# Substitutions in a nanobody against ribosome-binding factor A, round by round

The target is ribosome-binding factor A from an unclassified Candidatus Omnitrophota bacterium; the sequence shown may be one domain of it.

Target sequence: MKRTDRVASQIMREVADIIQKEIKNPHLGFVTITSADVTPDLKLAKVYFSVLGDDQQKTDSHNALMHSGRFIRKQLAARLNMRYTPFLDFHIDASIEHVSKIDNILKKINDERKEDADID

Starting nanobody, numbered sequentially along the chain: EVQLQASGGGFVQPGGSLRLSCAASGSLFGIDGIGWFRQAPGKEREFVSAINLGPEERSYYADSVKGRFTISRDNSKNTVYLQMNSLRAEDTATYYCAPLKGVATAGELVYWGQGTQVTVSS

Computed backbone of the complex, before any changes:
């Protein structure tokens, strides 16, 4: 596993937790962090997400995340043991217009559970 | 642990109305909202409506149902309702309610319970 993949996975978890626990923006809707990519120099993280709602509510959630980006990055810096905390760039996952991506995520989780059961 | 039970489906003519109920048993701790989803035969499951359970109540609607469907909750009965008005044939589907977290990642599980059938036919 590449270092960038490990960092991206950690960023997904920490960013989701920061948003869930620390962001009190009434325009932020129901958000699923679907993936993250980190540049090889570890200076930028692209965080992809999907949002429930109509087009306006999706736009409102995207704007809320962008508005909170500096705060999220500051909180992320306190959680990562890195010399430089990547800048966060939030992107709506344009390939996910429906719940089908959530279903694919659930299938991936179930497959991981089978692998854990094989250990015993 | 929360269990959600959807009910209230039935047969209705186009233009008619139905009210679906999502009754919760068990604890709602750690759950930020309740959402309605639907799946028609041969189609992918799609989002319909959601409501947050926090002190500032907010409702969310897919574009296809906005203005026709209204989601609400009754805190005293631990129940969420979906009032469906001006029903159309394309609203025919099995409707499911599910718990929601405000922010989730790919590793988090979504529970679907059993659904309730809505059939809109002339």
């Amino acid at each position: 596993m590449k270092r960038t993949d490990r960092v991206a996975s950690q960023i997904m978890r920490e960013v989701a937790d920061i948003i869930q626990k620390e962001i009190k923006n009434p325009h932020l809707g129901f958000v699923t962090i679907t993936s993250a990519d980190v540049t090889p120099d570890l200076k930028l993280a692209k965080v992809y997400f999907s949002v429930l709602g109509d087009d306006q509510q999706k736009t409102d959630s995207h704007n809320a995340l962008m508005h909170s980006g500096r705060f999220i990055r500051k909180q992320l810096a306190a959680r990562l043991n890195m010399r430089y905390t990547p800048f966060l760039d939030f992107h709506i996952d344009a390939s996910i217009e429906h719940v089908s991506k959530i279903d694919n995520i659930l299938k991936k989780i179930n497959d991981e559970r089978k692998e854990d059961a094989d250990i015993d | 642990e929360v269990q959600l039970q959807a009910s209230g489906g039935g047969f209705v003519q186009p233009g008619g109305s139905l009210r679906l109920s999502c009754a919760a048993s068990g604890s709602l701790f750690g759950i930020d909202g309740i959402g309605w989803f639907r799946q028609a035969p041969g189609k992918e499951r799609e989002f319909v409506s959601a409501i947050n359970l926090g002190p500032e109540e907010r409702s969310y609607y897919a574009d296809s149902v906005k203005g026709r469907f209204t989601i609400s909750r009754d805190n005293s009965k631990n129940t969420v309702y979906l009032q469906m008005n001006s029903l159309r044939a394309e609203d025919t589907a099995t409707y499911y309610c599910a718990p929601l977290k405000g922010v989730a990642t790919a590793g988090e599980l979504v529970y679907w319970g059993q659904g309730t059938q809505v059939t809109v036919s002339s």

Every structure and every change in binding described here was computed by a structure prediction model and judged by how it rated the interface; nothing was measured in a lab.

## 1. p.Gly102Asn/p.Ala106Phe/p.Gly107Ser

All three substitutions sit in CDR3 of the binder. Gly102 paired backbone to backbone with the target's Val31. Ala106 did the same with the target's Ile33 and also touched its Ile105, while Gly107 only grazed Ile109.

Under p.Gly102Asn/p.Ala106Phe/p.Gly107Ser, predicted affinity for the target held roughly steady, so the starting design remained the reference. Asn102 kept the Val31 pairing and added hydrogen bonds to Gln20 and to the backbone of Gly29. Phe106 lay against Thr34 and Ile105 but lost the pairing with Ile33, and Ser107 made no steady contact. Elsewhere, the binder's Tyr61 lost its backbone bond to the target's Asp54. The gains and losses probably offset each other.

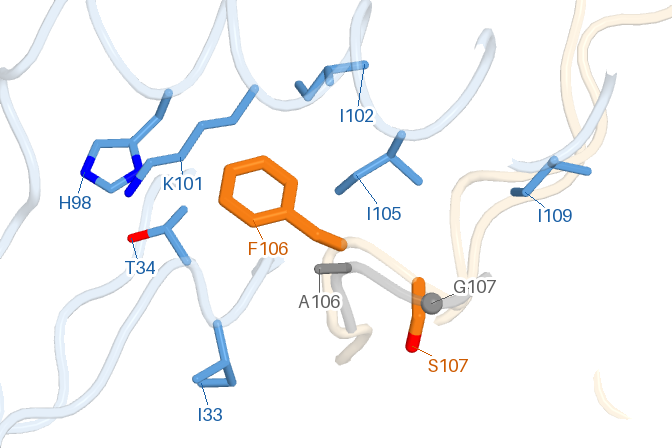
Close-up of p.Ala106Phe/p.Gly107Ser, with the old side chains in gray, the new ones in orange and target residues, including Thr34 and Ile105, in blue. Only one of the repeated predictions is pictured each time, with dashes for its possible hydrogen bonds; a bond that most other predictions lack is treated as absent in the text.

## 2. p.Ala50Ile

Ala50, in CDR2 of the binder, rested its small side chain against the target's Phe30.

All told, the p.Ala50Ile variant was predicted to bind the target much more weakly, and the reference stood. The model settled on no reliable pose, so there are no new contacts to read. A likely reason is size: isoleucine is much bulkier than alanine and may not fit against Phe30.

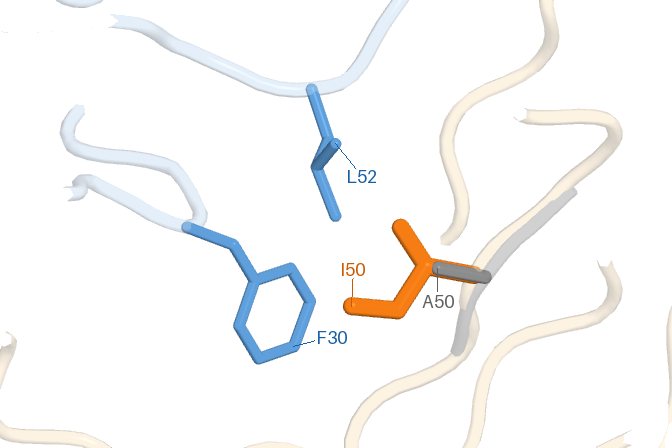
Close-up of p.Ala50Ile, the variant laid onto the earlier design's pose, with target residues Phe30 and Leu52.

## 3. p.Lys101Ile/p.Gly107Met

Both residues are in CDR3, and neither did much at the interface. Lys101 came only lightly near the target's Phe30, and Gly107 near its Ile109.

The p.Lys101Ile/p.Gly107Met variant was predicted to bind the target far less tightly than the reference, which was kept. Again the model was not confident of any pose. The slight original contacts do not explain so large a drop, and the pair cannot be separated. The bulk of methionine in place of glycine is one possible cause.

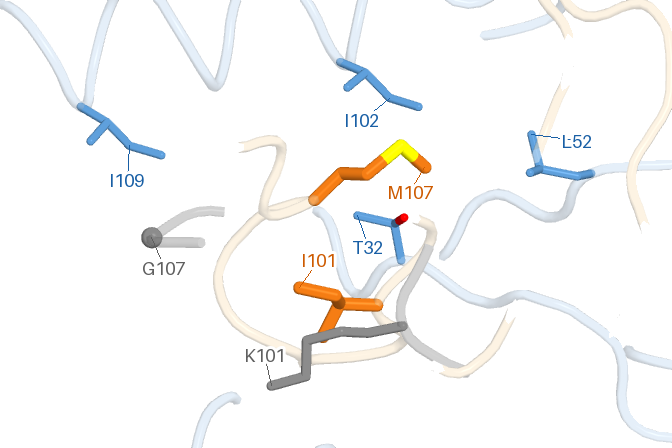
Close-up of p.Lys101Ile/p.Gly107Met, the variant laid onto the earlier design's pose, with target residues including Thr32, Leu52 and Ile109.

## 4. p.Ala104Val

Ala104, in the middle of CDR3, paired through its backbone with the target's Val31 and Ile33. Its side chain had no listed contact.

Once p.Ala104Val was introduced, the predicted interaction between binder and target strengthened greatly. Val104 became part of the reference. It kept both backbone pairings and added side-chain contact with the target's Thr32. Nearby, the binder's Val103 gained contact with Val31 and its Thr105 with Met12, while Arg58 lost Pro26 and Trp112 lost Val99. The likely reason is that valine adds nonpolar surface without disturbing the pairing.

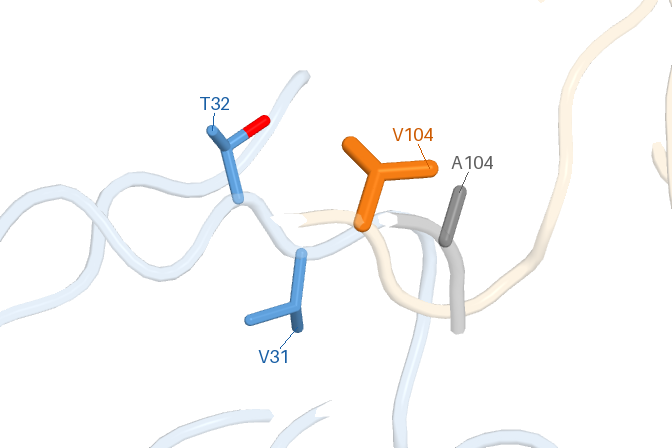
Close-up of p.Ala104Val with target residues Val31 and Thr32.

## 5. p.Gly33Gln/p.Tyr111Asn

Gly33, in CDR1 of the binder, sat close to the target's Phe30 with only slight contact. Tyr111, at the end of CDR3, had no steady contact.

Under p.Gly33Gln/p.Tyr111Asn, predicted affinity for the target went down sharply, and the reference was unchanged. No trustworthy pose emerged. Glutamine is far larger than glycine and may crowd Phe30, although the pair leaves the blame unassigned.

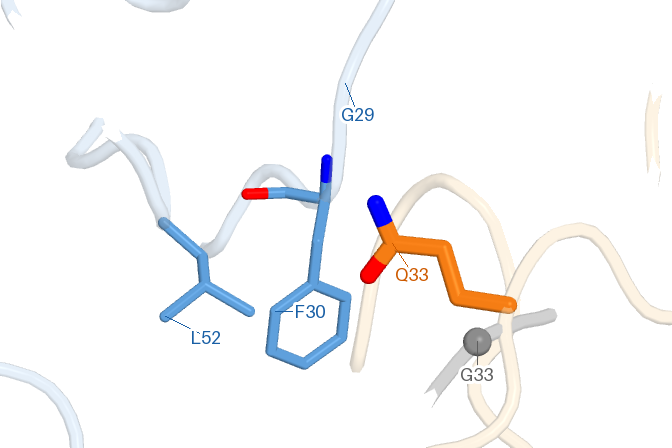
Close-up of p.Gly33Gln with target residues Gly29, Phe30 and Leu52.

## 6. p.Ile51Pro/p.Glu108Thr

Ile51 in CDR2 lightly approached the target's Phe30, and Glu108 in CDR3 lightly approached its Ile105.

All told, the p.Ile51Pro/p.Glu108Thr variant was predicted to bind the target much more weakly, so neither substitution was kept. The model could not place it with confidence. Proline restricts the backbone, which may have disturbed CDR2, but this round does not isolate that effect.

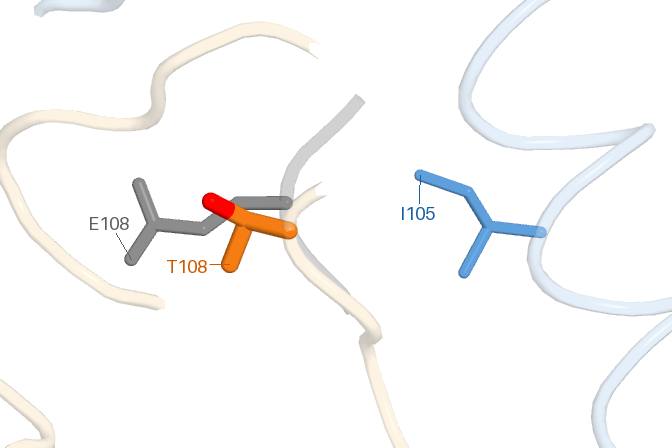
Close-up of p.Glu108Thr with target residue Ile105.

## 7. p.Asp32Gly/p.Lys101Arg

Asp32, in CDR1, held a hydrogen bond to the target's Gln20. Lys101, in CDR3, had only faint contact with Gln20 and Phe30.

The model expected the p.Asp32Gly/p.Lys101Arg variant to bind the target far less tightly than the reference, which stayed in place. Gly32 merely skimmed Phe30, and Arg101 stayed at the margin of Gln20. Since arginine keeps lysine's positive charge, losing the Asp32 hydrogen bond is the more likely cause, though the two were not tested apart.

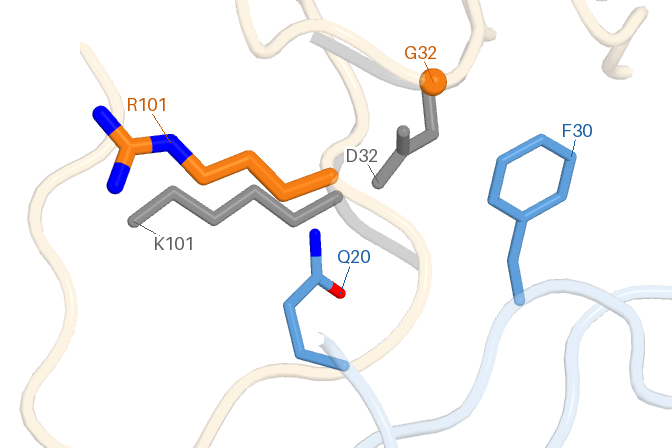
Close-up of p.Asp32Gly/p.Lys101Arg with target residues Gln20 and Phe30.

## 8. p.Gly102Phe/p.Ala106Pro/p.Leu109Ile

In the reference, Gly102 made backbone hydrogen bonds to the target's Gln20 and Val31, and Ala106 paired with Ile33. Leu109, also in CDR3, lay against Ile105, Leu106, Lys107 and Asn110.

Once p.Gly102Phe/p.Ala106Pro/p.Leu109Ile was introduced, the predicted interaction between binder and target weakened, and the reference carried on. Phe102 covered Phe30 and kept the Val31 pairing, but lost the bond to Gln20. Pro106 touched Met12 and lost its pairing with Ile33. Ile109 kept only a trace of contact with Leu106. Proline is poorly suited to strand-like pairing, which may be part of the reason.

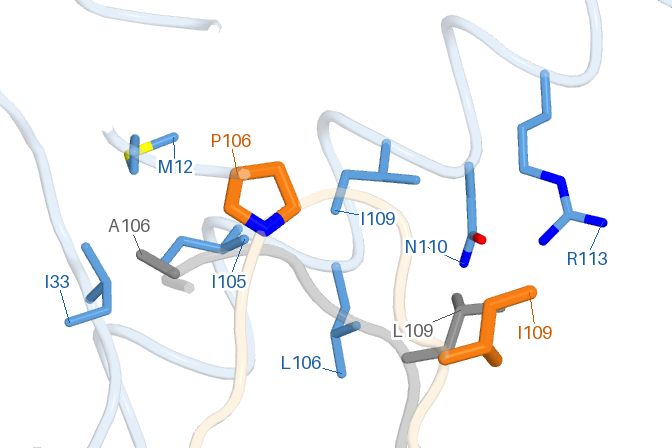
Close-up of p.Ala106Pro/p.Leu109Ile, the old binder laid onto the new pose, with target residues including Met12, Ile33 and Leu106.

## 9. p.Ala106Tyr

Ala106 was again the starting point, paired by its backbone with the target's Ile33.

Under p.Ala106Tyr, predicted affinity for the target held about steady, and alanine stayed in the reference. Tyr106 kept the pairing and lay against the target's Thr34 and Ile96, while the binder's Arg58 regained contact with Pro26. The contacts alone do not show why this extra surface brought no predicted gain.

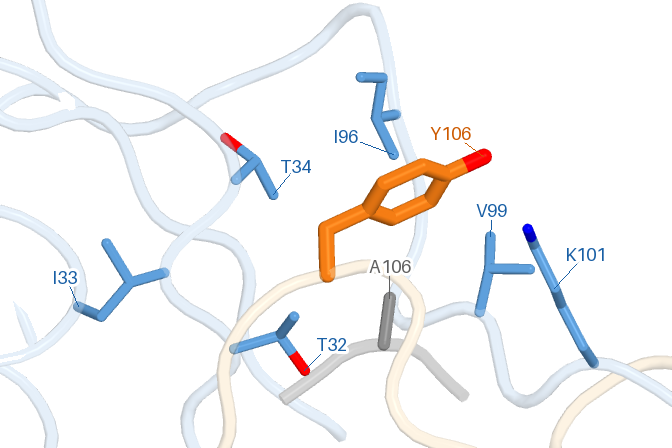
Close-up of p.Ala106Tyr with target residues including Ile33, Thr34 and Ile96.

## 10. p.Gly33Ser/p.Leu100Phe/p.Gly102Ala

Gly33 lay beside the target's Phe30. Leu100, in CDR3, packed against Phe30 and Leu52, and Gly102 held its backbone bonds to Gln20 and Val31.

All told, the p.Gly33Ser/p.Leu100Phe/p.Gly102Ala variant was predicted to bind the target much more weakly, leaving the reference as it was. No pose was dependable enough to interpret. All three substitutions add bulk, so crowding is plausible, but no single one can be blamed.

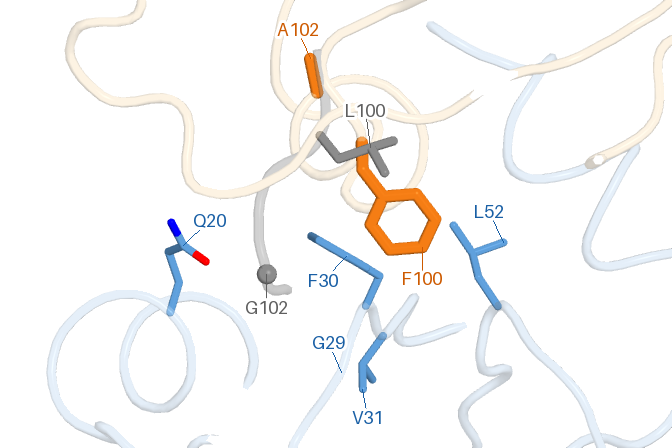
Close-up of p.Leu100Phe/p.Gly102Ala, the variant laid onto the earlier design's pose, with target residues including Gln20, Phe30 and Leu52.

## 11. p.Gly33Ala/p.Leu109Pro

Gly33 still had its light contact with the target's Phe30, and Leu109 its broad contact with Ile105, Leu106, Lys107 and Asn110.

The p.Gly33Ala/p.Leu109Pro variant was predicted to bind the target far less tightly than the reference, which was retained. The binder shifted on the target. Ala33 now pressed on Phe30, Ala50 lost that same residue, and Pro109 made no steady contact. Losing leucine's nonpolar contacts probably contributed.

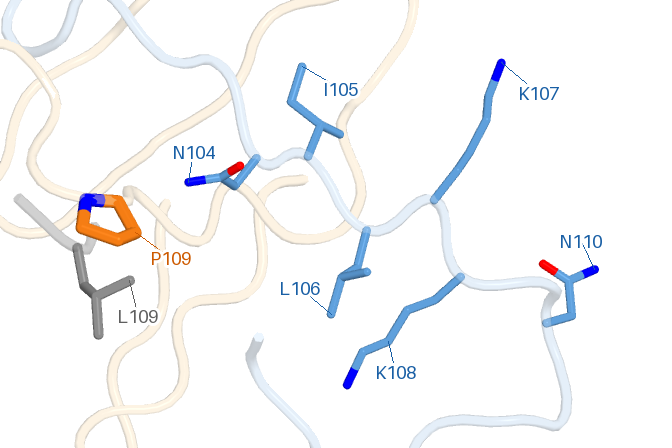
Close-up of p.Leu109Pro with target residues including Ile105, Leu106 and Asn110.

## 12. p.Gly33Arg/p.Val103Ser/p.Glu108Asp

Val103, in CDR3, packed against the target's Ala16, Ile19, Gln20 and Val31, and its backbone bonded to Gln20. Gly33 and Glu108 had only slight contacts, with Phe30 and Ile105 respectively.

Once p.Gly33Arg/p.Val103Ser/p.Glu108Asp was introduced, the predicted interaction between binder and target weakened severely, and none of the three was adopted. The model offered no pose worth reading. Serine is smaller and more polar than valine, a poor match for this largely nonpolar pocket, though Arg33 may have done as much harm.

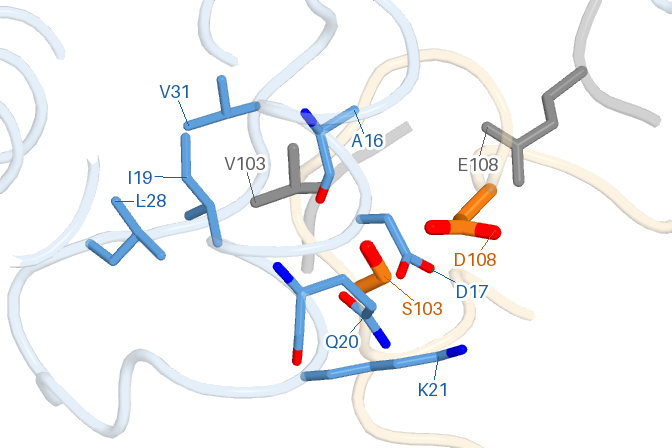
Close-up of p.Val103Ser/p.Glu108Asp, the variant laid onto the earlier design's pose, with target residues including Ala16, Ile19, Gln20 and Val31.

## 13. p.Ile51Val/p.Thr105Leu/p.Ala106Val

Ile51 sat near the target's Phe30 with little contact. Thr105, in CDR3, touched Met12, and Ala106 paired with Ile33.

Under p.Ile51Val/p.Thr105Leu/p.Ala106Val, predicted affinity for the target went up, and all three joined Val104 in the reference. Leu105 reached Met12, Arg13, Ala16 and Ile33. Val106 kept its pairing and added contact with Thr34, while Val51 changed little. The wider nonpolar contact of Leu105 and Val106 is the likeliest reason, but their shares cannot be separated.

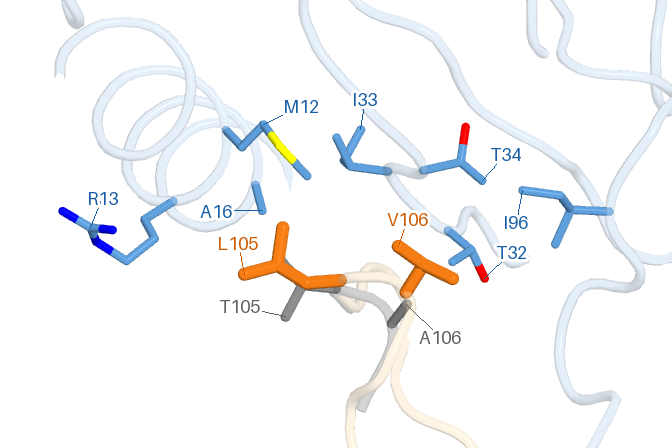
Close-up of p.Thr105Leu/p.Ala106Val with target residues including Met12, Ala16, Ile33 and Thr34.

## 14. p.Arg58Gln/p.Leu100Ile/p.Val103Ile

Arg58, in CDR2, packed on the target's Pro26 and hydrogen-bonded to its backbone. Leu100 covered Phe30 and Leu52. Val103 lay against Ala16, Ile19 and Gln20, with a backbone bond to Gln20.

All told, the p.Arg58Gln/p.Leu100Ile/p.Val103Ile variant was predicted to bind the target more weakly, and the reference held. Gln58 hardly reached Pro26, and Ile100 lost Leu52. Ile103 gained Val31 and Ile33 but lost its backbone bond to Gln20, as Asp32 lost its own bond to that residue. The lost hydrogen bonds probably outweighed the added nonpolar contact.

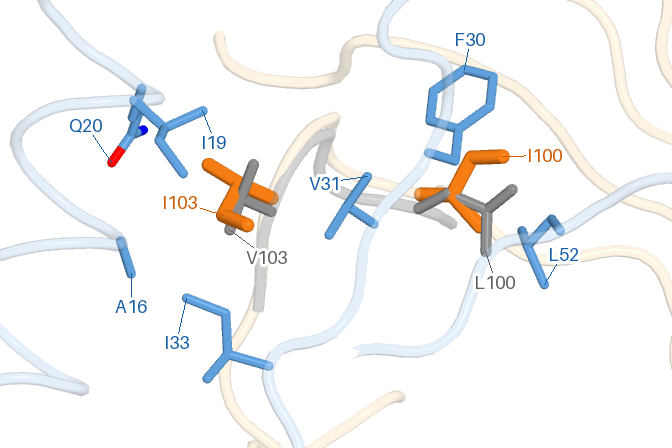
Close-up of p.Leu100Ile/p.Val103Ile with target residues including Ala16, Gln20, Phe30 and Leu52.

## 15. p.Gly102Lys/p.Tyr111Lys

Gly102 paired by its backbone with the target's Val31, and Tyr111 now packed on Leu106.

The p.Gly102Lys/p.Tyr111Lys variant was predicted to bind the target more tightly than the reference, and both lysines were carried forward. Lys102 kept the Val31 pairing, gained a backbone bond to Gln20, packed on Leu28 and hydrogen-bonded through its side chain to the backbone of Ile23. Lys111 made no steady contact. Lysine's long, polar-tipped side chain probably accounts for the new reach at 102, though the pair was not split.

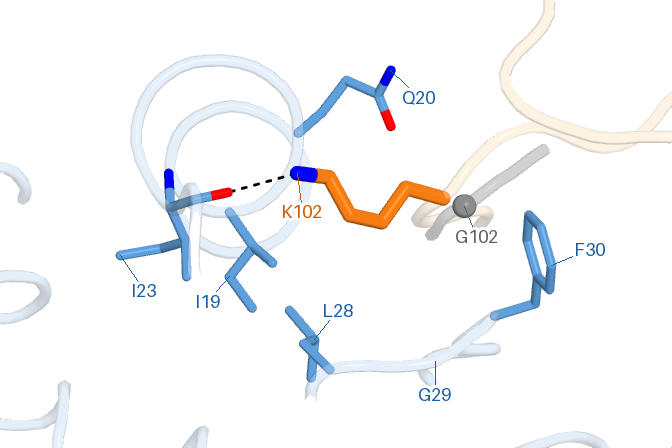
Close-up of p.Gly102Lys with target residues including Gln20, Ile23 and Leu28.

## The final design

The last reference is the best design overall, predicted to bind far more strongly than the start. It carries p.Ile51Val/p.Gly102Lys/p.Ala104Val/p.Thr105Leu/p.Ala106Val/p.Tyr111Lys.

Final nanobody: EVQLQASGGGFVQPGGSLRLSCAASGSLFGIDGIGWFRQAPGKEREFVSAVNLGPEERSYYADSVKGRFTISRDNSKNTVYLQMNSLRAEDTATYYCAPLKKVVLVGELVKWGQGTQVTVSS

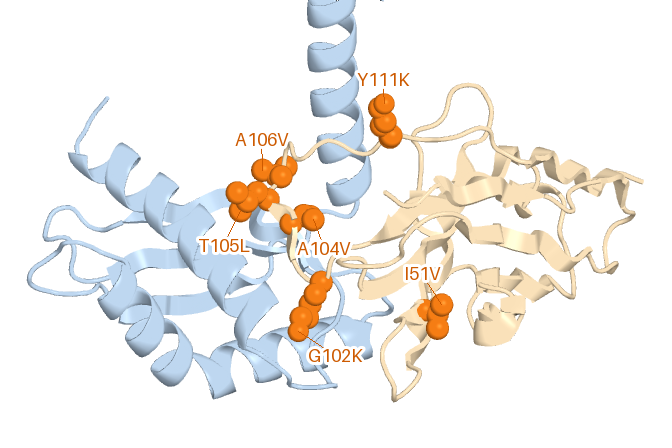
The whole final complex, with the target in pale blue, the binder in pale orange and the side chains that differ from the start as orange spheres.

## What this target wants from a binder

The predictions favor a CDR3 that pairs along the target's strand at Val31 to Thr34 while filling the nonpolar surface around it. Valine at 104 has the clearest support, since it was tested alone. Leucine at 105 and valine at 106 look favorable together. At 106, tyrosine alone brought no gain, and proline came with a loss.

Position 102 seems to suit a long side chain with a polar end: lysine arrived with a gain, asparagine with no change, and phenylalanine and alanine with losses, always in company. Valine at 103 and leucine at 100 and 109 are best kept, as every variant there fared worse, though never tested alone.

Around this core, the predictions favor keeping Asp32 for Gln20 and Arg58 for Pro26. Ala50 should stay small beside Phe30, a lesson drawn from a single substitution. Gly33 is best left as glycine: glutamine, serine, alanine and arginine all came with large predicted losses, each alongside other changes. The main things to avoid are added bulk near Phe30, proline in the binding loops, and trading away hydrogen bonds to Gln20 for a little more nonpolar contact.